Q: The target is an HPt domain-containing protein from Nitrososphaerota: MSEEFLRVAKKEVSDDISAIGNLLKTCSTDSDVQKTASEIEKHIHKIKGLAPMMGQVEIGEVAALLDTLLKLVVSGRKIDGIYETLCSSFDTMDKKINGLDSDMLSLRSQILQVHKSVLQ

The starting binder is this nanobody: QLQLVESGGGLVQAGGSLRLSCTASGFTYAMGWFRQGPGKEREFVASISLSGRKKNYADSVKGRFTISRDNAKNTLYLQMNSLKSEDTAVYYCAALDRVTSSGYRSESDFDYWGKGTRVTVSS

Backbone model:
Amino acid sequence: MSEEFLRVAKKEVSDDISAIGNLLKTCSTDSDVQKTASEIEKHIHKIKGLAPMMGQVEIGEVAALLDTLLKLVVSGRKIDGIYETLCSSFDTMDKKINGLDSDMLSLRSQILQVHKSVLQ
Amino acid sequence: QLQLVESGGGLVQAGGSLRLSCTASGFTYAMGWFRQGPGKEREFVASISLSGRKKNYADSVKGRFTISRDNAKNTLYLQMNSLKSEDTAVYYCAALDRVTSSGYRSESDFDYWGKGTRVTVSS
Repeated sequence: MSEEFLRVAKKEVSDDISAIGNLLKTCSTDSDVQKTASEIEKHIHKIKGLAPMMGQVEIGEVAALLDTLLKLVVSGRKIDGIYETLCSSFDTMDKKINGLDSDMLSLRSQILQVHKSVLQ
Repeated sequence: QLQLVESGGGLVQAGGSLRLSCTASGFTYAMGWFRQGPGKEREFVASISLSGRKKNYADSVKGRFTISRDNAKNTLYLQMNSLKSEDTAVYYCAALDRVTSSGYRSESDFDYWGKGTRVTVSS
């Protein structure tokens, strides 16, 4: 991968993470996420595709889980805990993409446990 | 079989402080503290969600007690400041290993319970 590709990909992933953060500022409950889920899913889907290509495999794996959950929310499913999961995911991915201390493996494990009834 | 073990109880003078701990043997989503004073029914004290973003307090402890958790250690804390004689009770750790739509304020919201740790506040 060229240095230019990696720089552009990192900026695009970082921008999508930031956009998710901004959308979450308009939410405070799982019900609020229902109204915003389509926009959030759009950004998550882009991160799912691009993050692995720039070597952010862990961000990509979390994005894949979130994309599955958000597609269900967009289809009308009520998923208890989705607001807290999205906020925790944003905080952790934001730290990771900026080179700060983060625990992506713990986050992934928490998502799987909290939402096991719909993810498995 | 999620197990919860409380610690940190003891004798303390009114106005003093005490920190309770509760270690869980496995995954918890919601955790909380309940207490039972002499001759009273067990009552809600505080609860916290997995990320800590949702915290609830009984009105009687707001401003004096702080709930927190350390997920790396599977440990729940209750920092109790400005203790009063009416805070004398056995304090129980409670947990739920899944997310629900409940408020996490009622005994029926939690499936797992510790054996309790005794707090005595002397005046």

A: All structures and effects here come from comparing computed predictions, not from measurements.

Q: With the nanobody numbered sequentially, what does V to M at position 99 do?

A: The binder's V99 rests against target D80 and V114. The replacement is predicted to destabilize the complex, so valine stays. No reliable pose emerges; methionine may be too long for this spot.

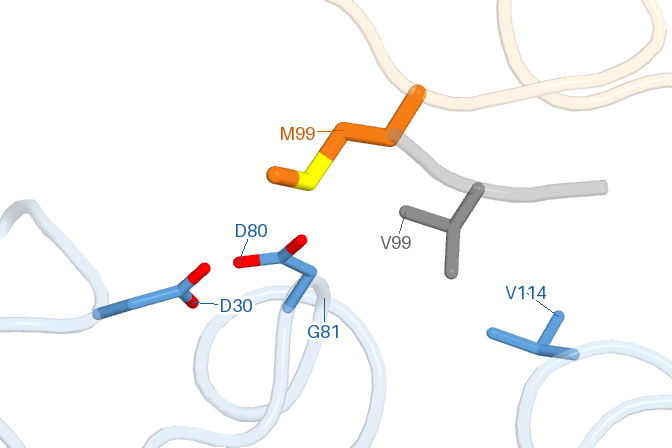
V to M at position 99, with the old side chain gray, the new one orange, and target D30, D80, G81 and V114 blue. Dashes in these pictures mark polar contacts in a single prediction; some don't hold up in repeat predictions, and the text doesn't count them.

Q: What about L to F at position 50 with S to G at position 102?

A: L50 touches target Q110, while S102 has no consistent partner. This mutant is also predicted to destabilize the complex and is dropped. Its placement is uncertain, and neither replacement can be singled out.

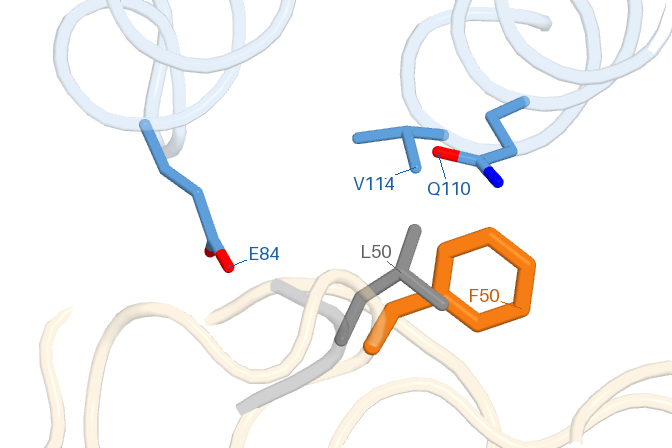
L to F at position 50, with target E84, Q110 and V114.

Q: And F to H at position 27 with S to G at position 51?

A: F27 lies against target Q113, and S51 hydrogen-bonds to target E84 through both backbone and side chain. The prediction is a strongly destabilized complex with no dependable pose, so neither is kept. Losing the serine hydroxyl, the hydrophobic phenyl ring or both could be responsible.

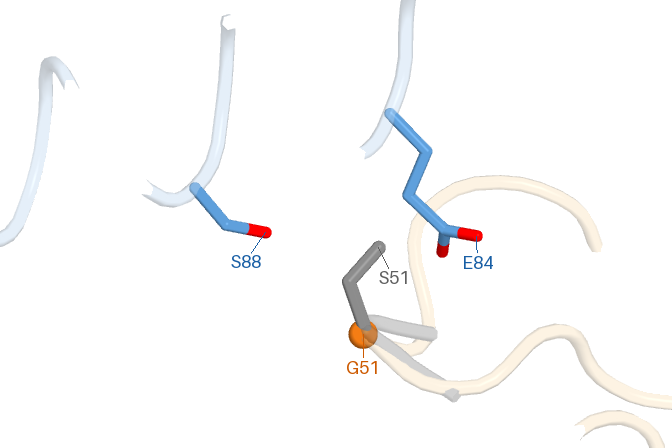
S to G at position 51, overlaid on the earlier pose, with target E84 and S88.

Q: How does S to Y at position 51 fare?

A: This removes the same serine that bonds to target E84. It is predicted to stabilize the complex and becomes the best design so far. Y51 spreads across target E84, T85, S88 and Q110 and hydrogen-bonds to T85. Elsewhere, binder F27 gains contact with target V114, while binder Y29 loses its packing against E84. The ring's wider coverage probably outweighs the lost serine bonds.

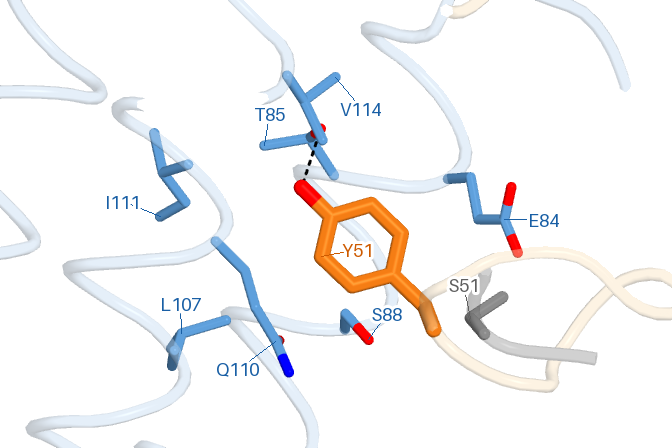
S to Y at position 51, with target residues including E84, T85, S88 and Q110.

Q: With Y51 in place, what does F to V at position 27 do?

A: F27 now touches target Q113 and V114. Valine is predicted to destabilize the complex greatly, so phenylalanine remains. The pose becomes uncertain, perhaps because a short, branched side chain cannot reach the surface the ring covers.

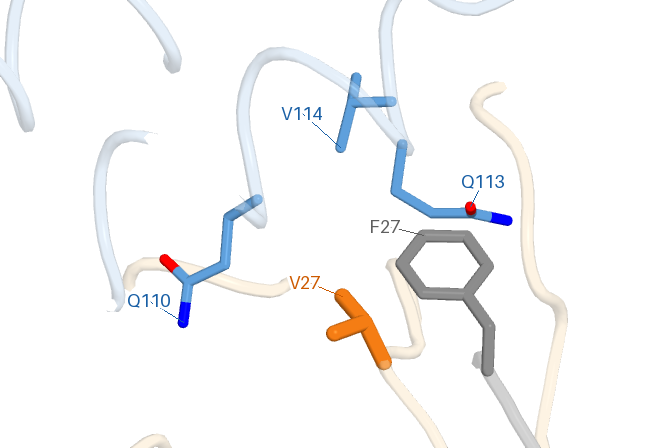
F to V at position 27, with target Q110, Q113 and V114.

Q: What about S to Y at position 49 with Y to R at position 51?

A: S49 hydrogen-bonds to target E84, and Y51 covers the patch around target T85. Strong destabilization is predicted, and the pair is discarded. There is no trustworthy pose to inspect, but tyrosine might crowd position 49, or arginine might substitute poorly for the ring at 51.

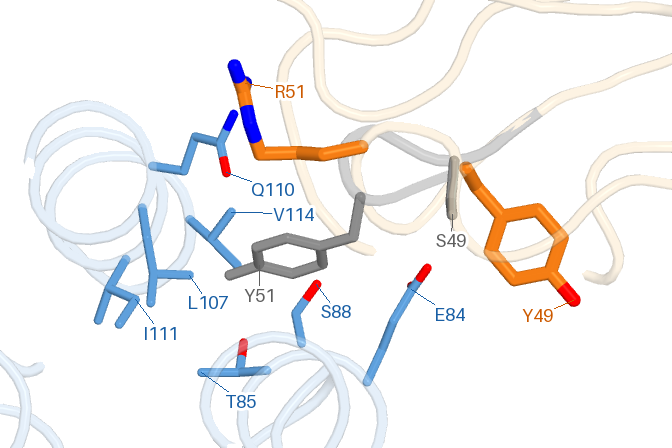
S to Y at position 49 and Y to R at position 51, overlaid on the earlier pose, with target E84, T85, S88 and Q110.

Q: And F to M at position 27?

A: The ring against target Q113 and V114 gives way to a flexible chain. This is predicted to destabilize the complex severely, leaving no clear pose, so F27 stays. Since valine and methionine are both nonpolar, the ring's shape seems to matter beyond hydrophobicity.

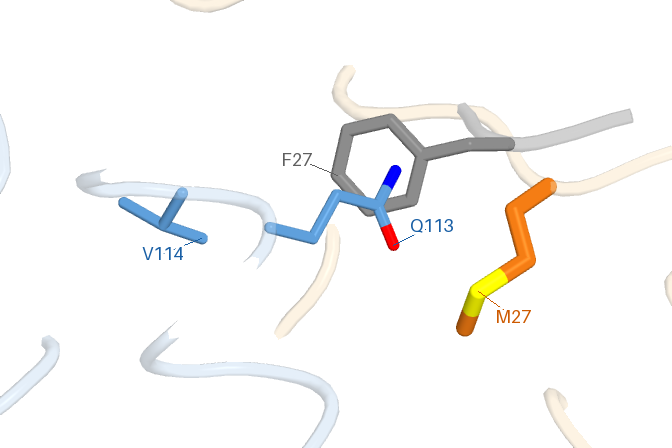
F to M at position 27, with target Q113 and V114.

Q: What happens with L to Q at position 50?

A: L50 leans on target Q110. Glutamine is predicted to destabilize the complex and is not kept. It still touches Q110, so the contacts do not explain the difference; a polar amide may simply be costlier to bury.

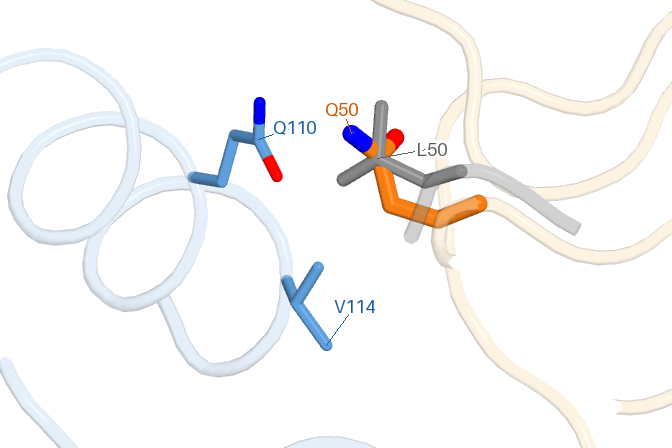
L to Q at position 50, with target Q110 and V114.

Q: How about L to K at position 50 with V to R at position 99?

A: L50 meets target Q110, and V99 meets target D80 and V114. Together the replacements are predicted to destabilize the complex sharply, and both are dropped. The binder has no convincing placement. Although target D80 is acidic, long, positively charged side chains may fit poorly at one or both sites.

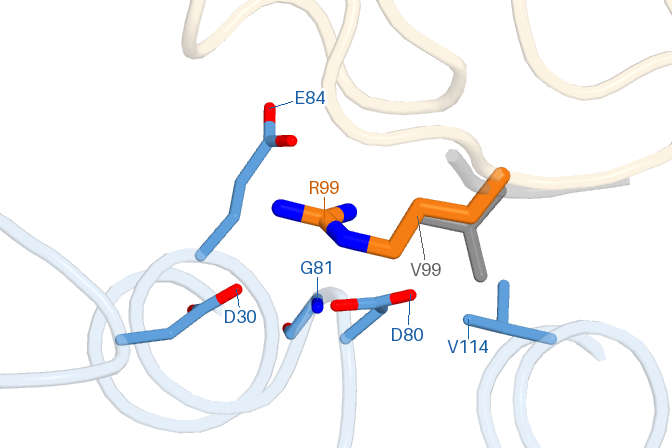
V to R at position 99, overlaid on the earlier pose, with target D30, D80, E84 and V114.

Q: And F to Q at position 27 with R to M at position 53?

A: F27 covers target Q113 and V114. R53 touches target E84 and C87, with a backbone hydrogen bond to E84 and a salt bridge to target D91. A large destabilization is predicted, with an unresolved pose, so neither carries forward. Losing the ring or the charge pair could explain it.

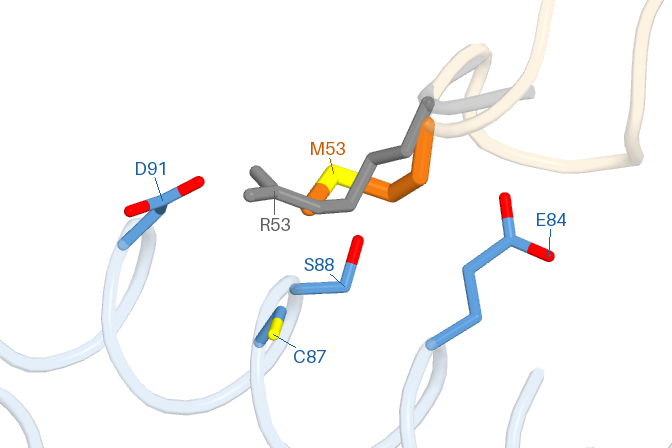
R to M at position 53, overlaid on the earlier pose, with target E84, C87, S88 and D91.

Q: What of V to I at position 99 with Y to F at position 104?

A: V99 contacts target D80 and V114; Y104 has no lasting target contact. The mutant is predicted to destabilize the complex and is set aside. The binder shifts: I99 meets target T29 and Y83, and L50 trades target Q110 for V114. Binder Y29 loses V114, and binder S49 loses its bond to target E84. Extra bulk at 99 may drive this, though the replacements are not separated.

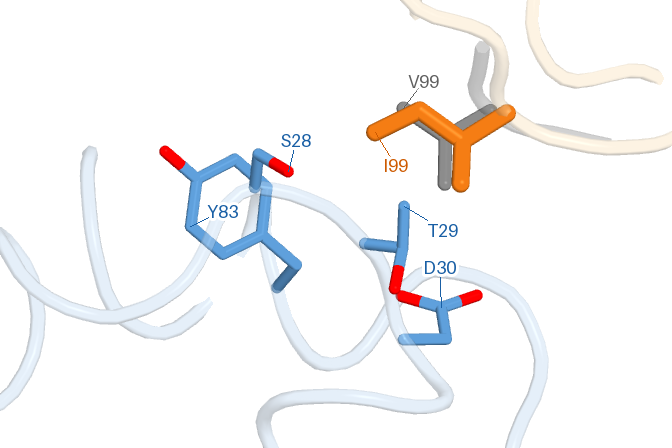
V to I at position 99, with the old binder overlaid on the new pose beside target S28, T29, D30 and Y83.

Q: What about L to Y at position 50 with S to D at position 101?

A: L50 touches target Q110, while S101 only grazes target D80. The pair is predicted to stabilize the complex, and both join the best design so far. Y50 spans target Q110 and V114, D101 has no steady partner, and binder V99 exchanges V114 for target G81. The broader ring may help, but neither replacement is isolated, and the earlier mutant containing F50 cautions against assuming any ring will do.

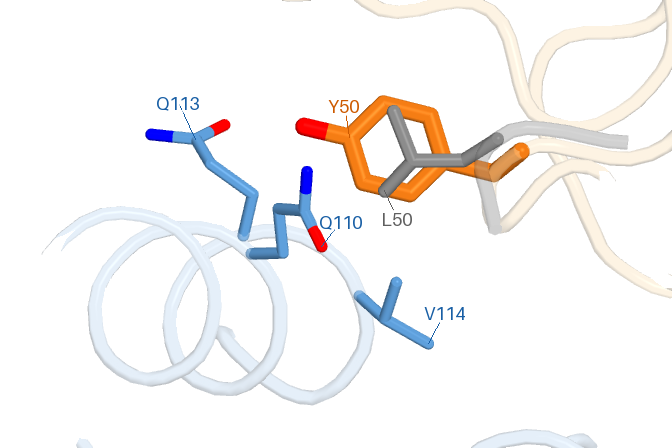
L to Y at position 50, with target Q110, Q113 and V114.

Q: From there, what does V to A at position 99 do?

A: V99 now sits against target D80 and G81. Alanine is predicted to stabilize the complex and is carried forward. It touches only D80, so added contact is not the explanation. A smaller side chain may let the loop settle more comfortably.

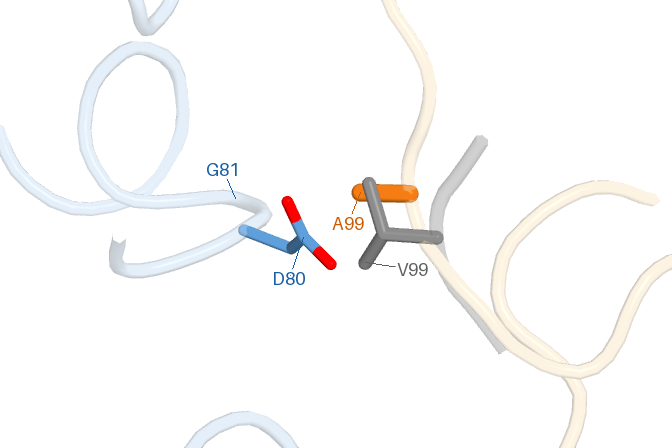
V to A at position 99, with target D80 and G81.

Q: And T to S at position 100?

A: T100 makes no persistent contact with the target. Predicted stability is essentially unchanged, so threonine stays. Serine finds no partner either, which probably explains why losing a methyl group matters so little.

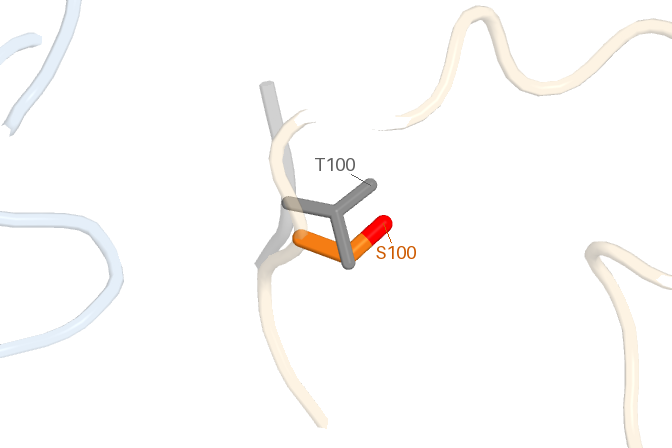
T to S at position 100, with no target residue near enough to draw.

Q: How does Y to K at position 29 fare?

A: Binder Y29 lies against target E84 and V114 and hydrogen-bonds to E84. Lysine is predicted to destabilize the complex heavily and is rejected. No reliable pose remains. Lysine could in principle pair with glutamate, but it probably cannot replace a ring that both packs and positions a hydroxyl.

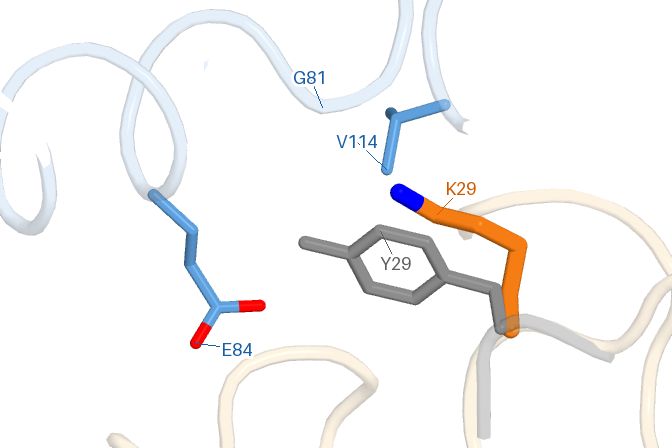
Y to K at position 29, overlaid on the earlier pose, with target G81, E84 and V114.

Q: What about Y to S at position 51?

A: Y51 now reaches target E84, T85, S88, Q110 and V114, with its hydrogen bond to T85. Restoring serine is predicted to destabilize the complex greatly, so tyrosine stays. Serine regains its bonds to E84, but the pose moves: binder Y50 loses V114 and binder R53 loses S88. Binder D101 also moves away from the like-charged target D30, evidently without compensating. The tyrosine likely helps hold its neighbors in place.

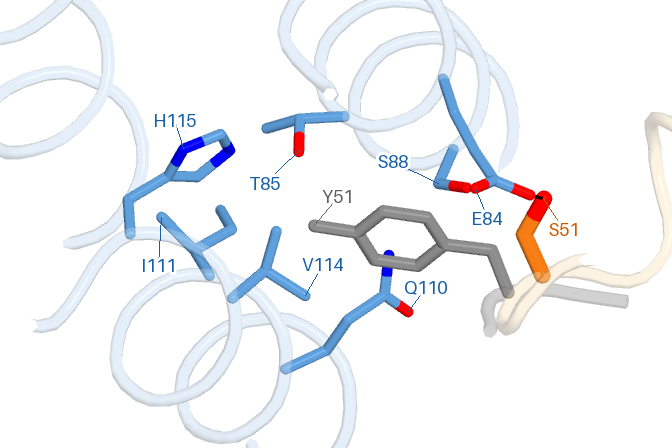
Y to S at position 51, with target residues including E84, T85, S88, Q110 and V114.

Q: And A to T at position 99?

A: A99 touches target D80. The prediction is that threonine destabilizes the complex, so alanine is retained. The contact with D80 persists and offers no explanation, though the result fits a preference for a small side chain.

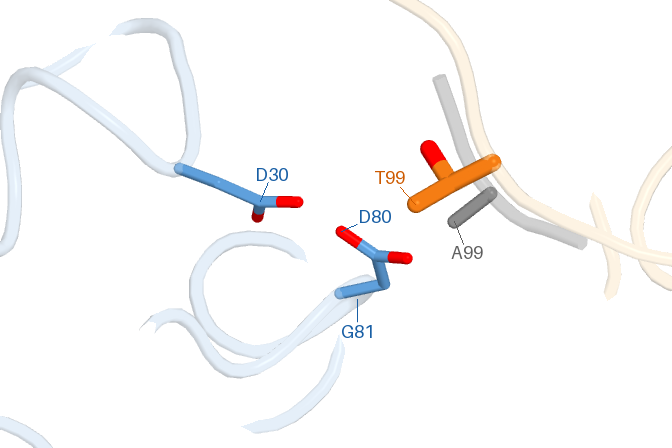
A to T at position 99, with target D30, D80 and G81.

Q: Which design is best overall?

A: It combines L to Y at position 50, S to Y at position 51, V to A at position 99 and S to D at position 101. Together these are predicted to stabilize the complex greatly relative to the start, with a confidently modelled interface.

Its sequence is: QLQLVESGGGLVQAGGSLRLSCTASGFTYAMGWFRQGPGKEREFVASISYYGRKKNYADSVKGRFTISRDNAKNTLYLQMNSLKSEDTAVYYCAALDRATDSGYRSESDFDYWGKGTRVTVSS

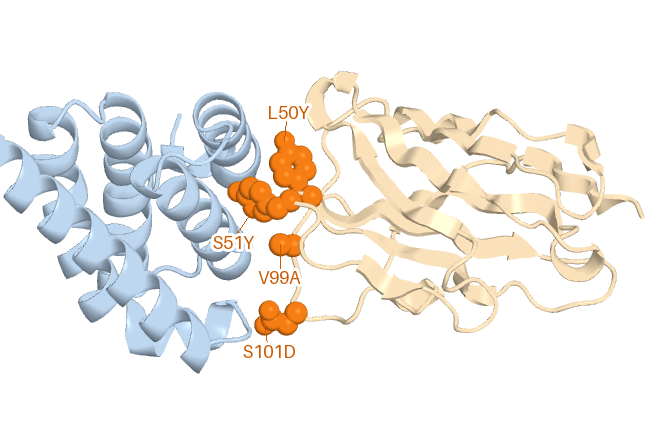
The whole final complex, with the target pale blue, the binder pale orange and side chains that differ from the start as orange spheres.

Q: What does this target want from a binder?

A: The predictions favor aromatic side chains against its helices. Binder F27 covers target Q113 and V114, binder Y29 bridges target E84 and V114, and binder Y51 links the target's E84, T85 and S88 with Q110 and V114. Binder Y50 adds a ring against Q110 and V114, though its benefit appears only alongside D101, which ends up touching target T29 near the like-charged D30.

Polar contacts accompany the rings: binder S49 hydrogen-bonds to target E84, binder K54 rests against that glutamate, and binder R53 forms a salt bridge with target D91. No mutant isolates their contributions.

At binder position 99, beside target D80, the predictions favor alanine over bulkier residues, while position 100 tolerates serine. They argue against glutamine at 50 and, most strongly, against removing the rings at 27, 29 or 51.